# Mutating a minibinder against a peptidase M4 domain protein

The target is the peptidase M4 C-terminal domain-containing protein from Burkholderia ubonensis.

Target sequence: MEGRRSSTAYNESTSDIFGTLVKYYANNPKDPGNYVIGARVINGGLRKMYKQDLDGRSYSCYPSGGFSWWNPRHDPHYTSGVGNRFFYLLSEGPVVPATDTGLSRSQLVCNGDTSFSGLGRDKAGKIWYRTLTVYLTAGSSYPNARRASIQAANDLYGVNSVESATVARAWSAAGVN

Starting binder sequence: MKTETQFIAALQYASAVAASSDADLLEDIGNDAREFIKEVDPDSPNYKKLIKKADRLLKRAEELRQ

The predicted pose of the binder on its target:
């Protein structure tokens, strides 16, 4: 039963986000930072945060009507792709990774918005940390997380800041309006 | 009270930030962790671990500002 609480979409994304930030902060040349979860476990990795739907099961775009706890296709390990894409876009922007040049910028966004810049990992991590620790609860949805993360960016950088606007654009580009 | 998942996530990020050399970031995250701890069940097995991590971030931030 307790594993069902992680059916809220943001919990699995949070694990991937902070795991990725740990790799970047460690700055180990033998394990360089990237946005590919499980890259050293299997060929090609388990999940690409910027386009997790490439695994054939995950969602990179928040669907019309949202996610439902009773739907087995909406397991948090698959729906985490929306939160993962949001974070990638917030941090890096709609930038094709150098290690994945077969993708286009349009494939990294759900709404065609490829014209914004990311805030970088320090600001993106700080925003998500505050969102999680101050505003989110166990039952929070992605729309809740959008509102909460905009408020977190306002707290840190100001109402109407570039940071707050970028949070909103990154969510919209992940399909959360 | 915050959930165990939020507490674990806070520990993971605090640990990641401890490697940073950005004093302002370390201080901000450490202070946010201290506020989070006020809402954590004091009987949680990770309660003291989070206190220690927050204190380490704040101490590290002070060291970087010398």
């Amino acid at each position: 039963m307790e594993g069902r609480r992680s059916s809220t979409a943001y919990n699995e994304s949070t694990s991937d986000i902070f795991g990725t930030l740990v790799k970047y902060y460690a700055n180990n040349p033998k394990d360089p930072g990237n946005y590919v979860i499980g890259a050293r476990v299997i060929n090609g990795g388990l999940r690409k945060m910027y386009k997790q739907d490439l695994d054939g099961r995950s969602y990179s775009c928040y669907p019309s009507g949202g996610f439902s706890w009773w739907n087995p296709r909406h397991d948090p390990h698959y729906t985490s792709g929306v939160g993962n894409r949001f974070f990638y876009l917030l941090s890096e922007g709609p930038v094709v990774p150098a290690t994945d040049t077969g993708l286009s910028r349009s494939q990294l966004v759900c709404n065609g918005d490829t014209s914004f810049s990311g805030l970088g990992r320090d600001k993106a991590g700080k925003i998500w940390y505050r969102t999680l620790t101050v505003y989110l609860t166990a039952g929070s949805s992605y729309p809740n997380a959008r509102r909460a993360s905009i408020q977190a960016a306002n707290d840190l950088y100001g109402v109407n800041s570039v940071e707050s606007a970028t949070v909103a654009r990154a969510w919209s580009a992940a399909g959360v309006n | 009270m915050k959930t165990e998942t939020q507490f674990i996530a806070a520990l993971q990020y605090a640990s990641a930030v401890a490697a940073s050399s950005d004093a302002d970031l370390l201080e901000d995250i450490g202070n946010d962790a201290r506020e989070f701890i006020k809402e954590v069940d004091p009987d949680s097995p990770n309660y003291k671990k989070l206190i220690k991590k927050a204190d380490r971030l704040l101490k590290r931030a002070e060291e970087l500002r010398q």

All structures and effects on binding are computed rather than measured, and reflect how a structure prediction model judges the interface.

## 1. L25R

The starting design is the first reference. In its second helix, Leu25 rests against target Lys126. With arginine here, predicted binding is reduced. The mutant cannot be placed reliably on the target, but repulsion between the arginine and the lysine is a plausible cause. Leu25 stays.

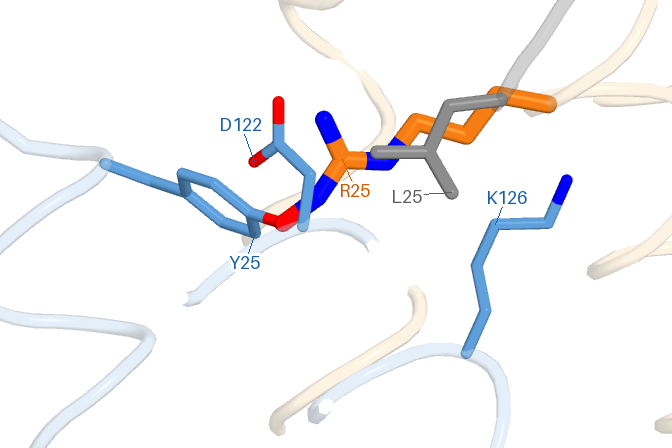
L25R near target Tyr25, Asp122 and Lys126, with the old side chain in gray, the new one in orange and target residues in blue. The close-ups each come from a single predicted structure, whose polar contacts are dashed; the text follows the consensus of the predictions, so the two can differ.

## 2. Y13Q

Tyr13, in the binder's first helix, contacts target Phe18, Leu21, Gly125 and Tyr129 and hydrogen bonds to the Lys126 backbone. Glutamine is strongly disfavored by the calculation and is discarded. No dependable pose emerges, probably because a small, flexible amide cannot cover this largely nonpolar patch as tyrosine does.

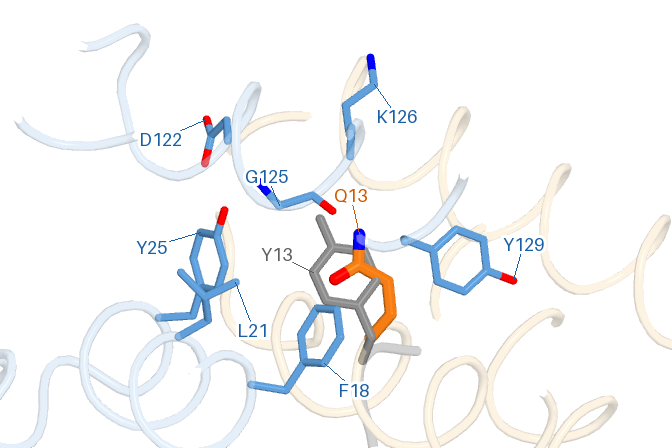
Y13Q among target Phe18, Leu21, Gly125, Lys126 and Tyr129.

## 3. A33V

Binder Ala33, in the second helix, only grazes target Tyr129. The valine mutant scores above the reference and replaces it.

Valine also makes little contact, but the first helix engages differently. Binder Gln12 now meets target Phe18, Tyr13 packs against target Lys126, and Ala16 reaches target Leu21, while binder Thr5, Gln6 and Ala9 lose some packing. The added bulk may act indirectly, by adjusting how the helices sit.

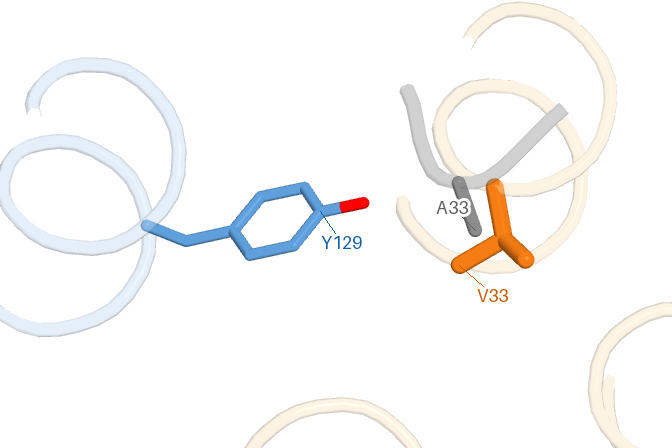
A33V beside target Tyr129.

## 4. Q6Y/S20W

Gln6, in the binder's first helix, hydrogen bonds to the backbone of target Leu132, Thr133 and Leu136. Ser20, in a binder loop, lies against target Tyr25. Making both aromatic is predicted to be highly deleterious, and neither mutation is kept. The pose is uncertain. Tyrosine probably cannot reproduce the amide's hydrogen bonds, though the bulky tryptophan could also be responsible.

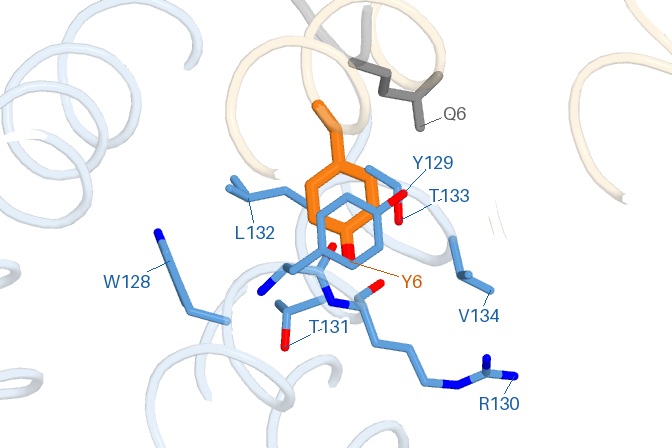
Q6Y laid onto the reference pose, near target Leu132, Thr133 and Val134.

## 5. T5S/A16Y

In the binder's first helix, Thr5 brushes target Tyr10 and Asn11, while Ala16 nestles against target Leu21 and Val22. The double mutant scores far below the reference and is dropped. It has no convincing placement. A ring may not fit where a methyl group did, but the two mutations are not tested separately.

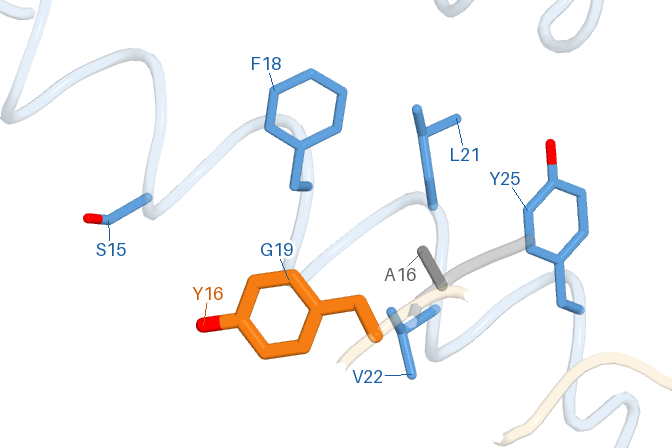
A16Y with target Phe18, Leu21, Val22 and Tyr25.

## 6. Y13F/F36E

Binder Tyr13 combines ring packing with a hydrogen bond to the target Lys126 backbone. Phe36, in the second helix, leans on target Thr133. The calculation disfavors this pair, so the reference stands.

Phe13 preserves the packing but lacks the hydroxyl needed for the hydrogen bond. Glu36 bonds to target Tyr129 and Thr133 and touches Val134. Either the missing hydroxyl or the cost of partly burying a carboxylate could outweigh these new contacts.

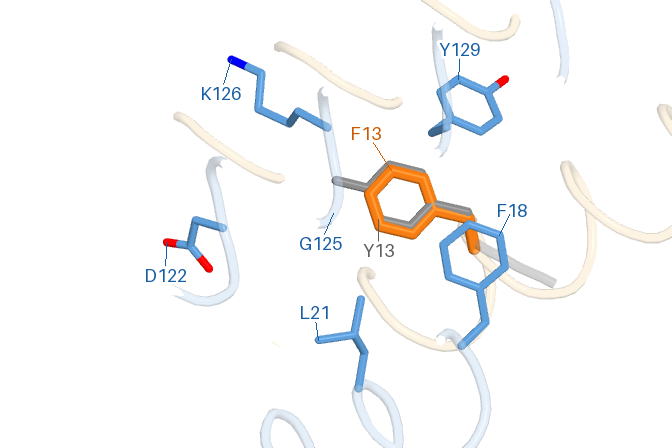
Y13F with target Phe18, Leu21, Gly125, Lys126 and Tyr129.

## 7. S20G/D22N

In the binder's loop, Ser20 touches target Tyr25, and Asp22 sits near the like charge of target Asp122. Predicted binding is improved, and both mutations join A33V in the reference.

Asn22 hydrogen bonds to target Asp122, whereas Gly20 scarcely reaches target Tyr25. Replacing repulsion with a neutral hydrogen bond donor is the likelier explanation, although this mutant alone cannot assign the credit.

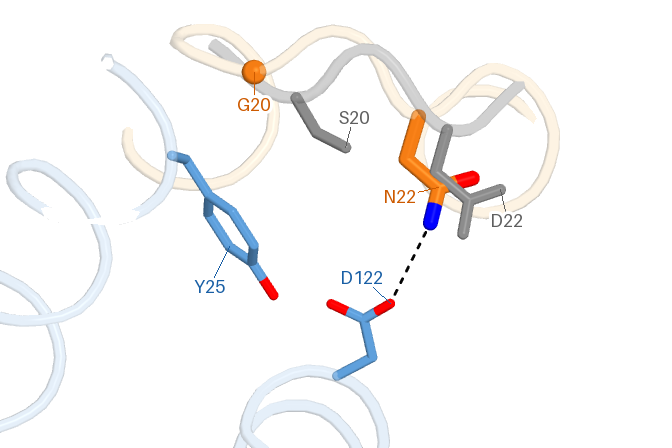
S20G/D22N near target Tyr25 and Asp122.

## 8. Q6N/I29Y

Binder Gln6 now packs against target Thr133 and bonds to its backbone. Ile29, in the second helix, lightly touches target Lys126. These mutations sharply reduce predicted binding and are set aside. The model finds no reliable arrangement. Asparagine may be too short to reach the backbone, or tyrosine may crowd the interface.

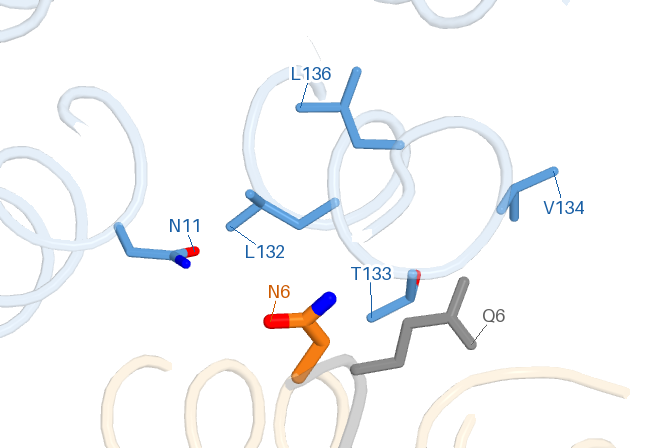
Q6N superposed on the reference pose, with target Leu132, Thr133 and Leu136.

## 9. A19M/F36S

Ala19, at the end of the binder's first helix, contacts target Tyr25 and Ala26, and binder Phe36 contacts target Thr133. The pair is predicted to be neutral and is not adopted.

Met19 keeps alanine's partners, while Ser36 makes no lasting contact, and several contacts shift elsewhere. The ring at position 36 appears dispensable, unless methionine compensates for its loss.

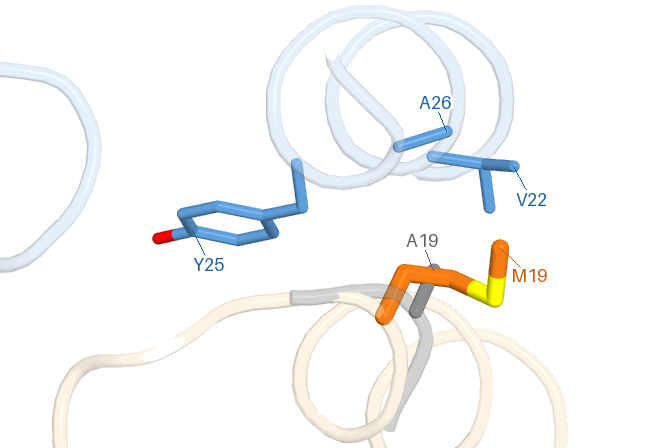
A19M beside target Val22, Tyr25 and Ala26.

## 10. G20S

This reversion restores serine at binder Gly20, which has only marginal contact with target Tyr25. Predicted binding is essentially unchanged, so glycine remains. Serine regains its packing against that tyrosine without evident benefit, suggesting that D22N supplies the gain in mutant 7.

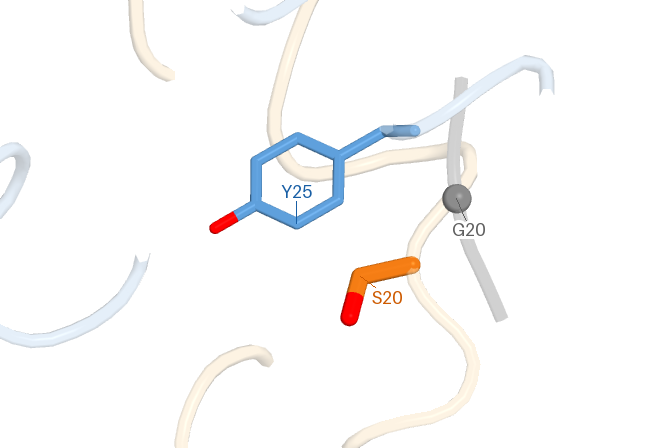
G20S next to target Tyr25.

## 11. F7I/V33L

Phe7, in the binder's first helix, has no persistent target contact, and binder Val33 just skims target Tyr129. The combination is predicted to be beneficial and becomes the reference.

Neither new side chain steadily touches the target. Binder Gln12 gains a hydrogen bond to target Ser15, and Ala16 reaches target Tyr25. Some other packing disappears, as does the bond from binder Asn22 to target Asp122. These contacts do not clearly explain the gain, which may come from repacking within the binder.

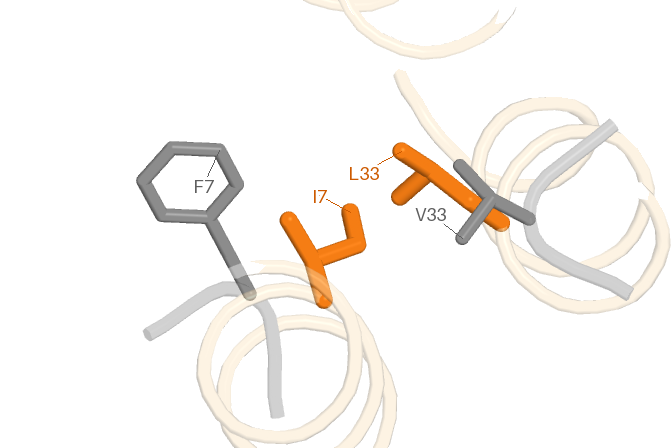
F7I/V33L, with the old binder laid onto the new pose and no target residue close enough to draw.

## 12. A16Q/D32E

Binder Ala16 sits against target Leu21, Val22 and Tyr25, while Asp32, in the second helix, hydrogen bonds to target Tyr129. Lengthening both side chains is strongly disfavored, and the reference is retained. No trustworthy pose results. Glutamine may force a polar group into a tight nonpolar site, and glutamate may disturb the hydrogen bond geometry.

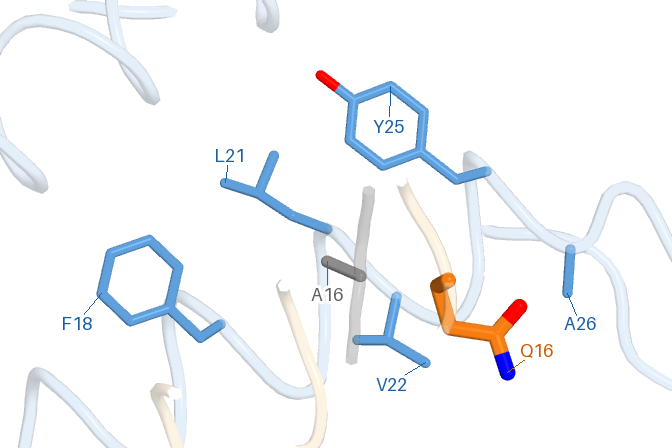
A16Q among target Leu21, Val22 and Tyr25.

## 13. I8Q/A19Q

In the binder's first helix, Ile8 has no stable target partner, and Ala19 meets target Tyr25 and Ala26. The mutant scores about level with the reference and is not carried forward.

Gln19 retains both neighbors, suggesting room for a longer side chain. The bond from binder Asn22 to target Asp122 returns, while that from binder Gln12 to target Ser15 is lost.

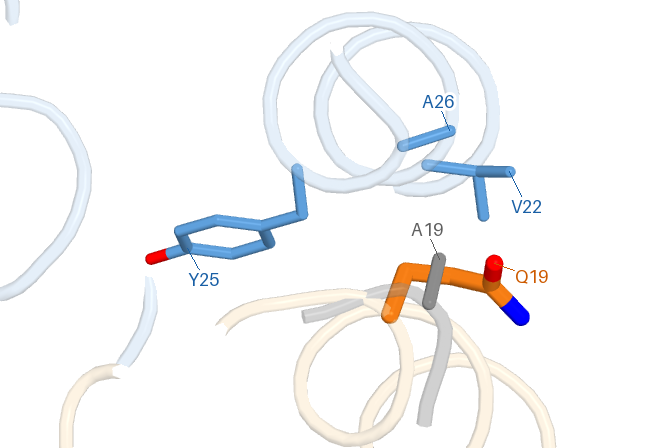
A19Q from I8Q/A19Q, with target Val22, Tyr25 and Ala26.

## 14. A19Q/I37A

Binder Ala19, against target Tyr25 and Ala26, again becomes glutamine. Ile37, a second-helix residue without steady target contact, is shortened to alanine. The predicted effect is neutral, leaving the reference in place.

Gln19 keeps the same partners, and the same exchange of hydrogen bonds occurs. Binder Asp28 also forms a salt bridge with target Lys126, so an added contact need not mean better predicted binding.

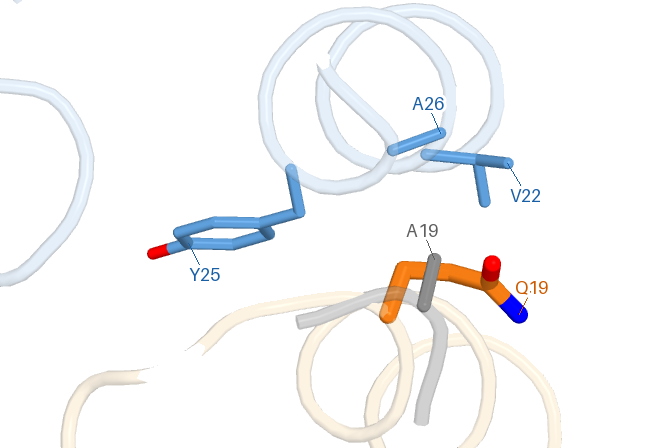
A19Q from A19Q/I37A, with target Val22, Tyr25 and Ala26.

## 15. Y13M

Binder Tyr13 lies against target Phe18, Gly125, Lys126 and Tyr129 and bonds to the Lys126 backbone. With methionine, predicted binding is greatly reduced, so tyrosine is kept.

Met13 still reaches the other partners but loses both interactions with target Lys126. Binder Ala19 also loses its packing. Together with the glutamine and phenylalanine mutants, this suggests that the site favors both a ring and a hydroxyl.

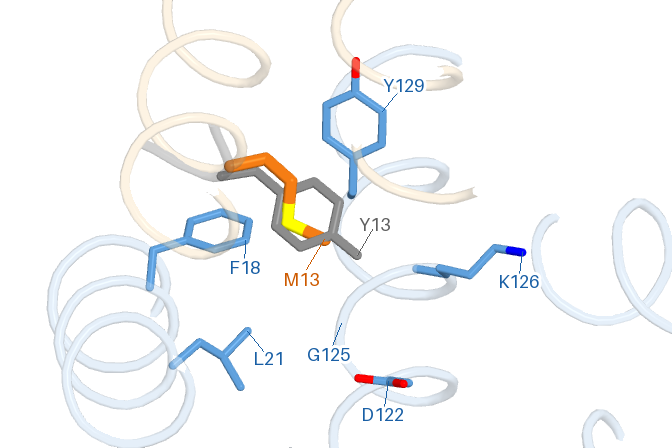
Y13M amid target Phe18, Gly125, Lys126 and Tyr129.

## 16. A9W/A16W

Along the binder's first helix, Ala9 contacts target Tyr129 and Leu132, and Ala16 contacts target Leu21, Val22 and Tyr25. The double tryptophan mutant scores far below the reference and is rejected. Its position on the target is unresolved. One or both rings probably prevent the helix from approaching closely.

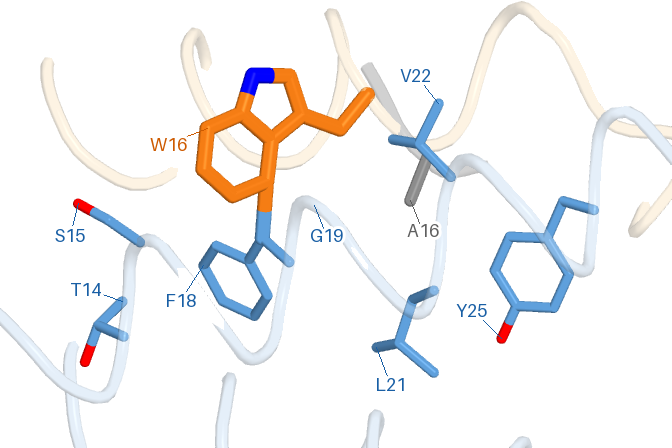
A16W near target Phe18, Leu21, Val22 and Tyr25.

## The resulting design and what the target favors

The best design is mutant 11, which carries F7I/S20G/D22N/A33L relative to the start. It scores far above the starting design, and its interface is predicted with confidence.

Final binder sequence: MKTETQIIAALQYASAVAAGSNADLLEDIGNDLREFIKEVDPDSPNYKKLIKKADRLLKRAEELRQ

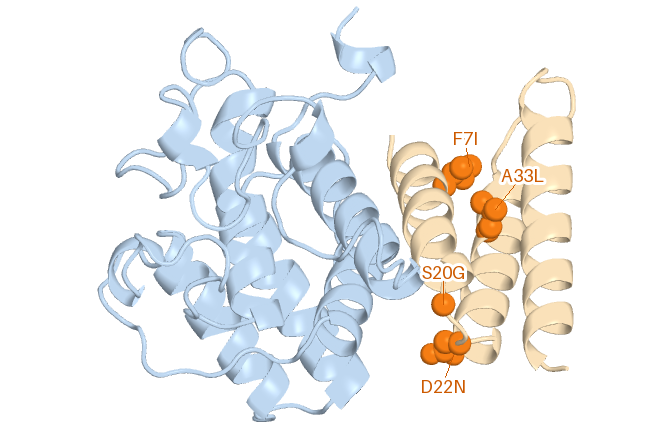
The whole final complex, with the target in pale blue, the binder in pale orange and side chains that differ from the start as orange spheres.

The predictions favor a first helix anchored by Tyr13, with its ring against target Phe18 and Tyr129 and its hydroxyl bonded to the target Lys126 backbone. They also favor Gln6, which reaches the target Thr133 backbone, and small alanines at binder positions 9 and 16, although this evidence comes only from double mutants.

On the binder's second helix, Leu25 and Ile29 supply nonpolar packing against target Lys126 and Tyr129, and Asp32 hydrogen bonds to the latter. Neutral asparagine appears preferable to aspartate at binder position 22. Ile7 and Leu33 are favored as a pair, apparently indirectly, while position 19 tolerates longer side chains.

The calculations argue against replacing binder Tyr13, adding bulk at position 16, or placing like charges opposite target Asp122 and Lys126.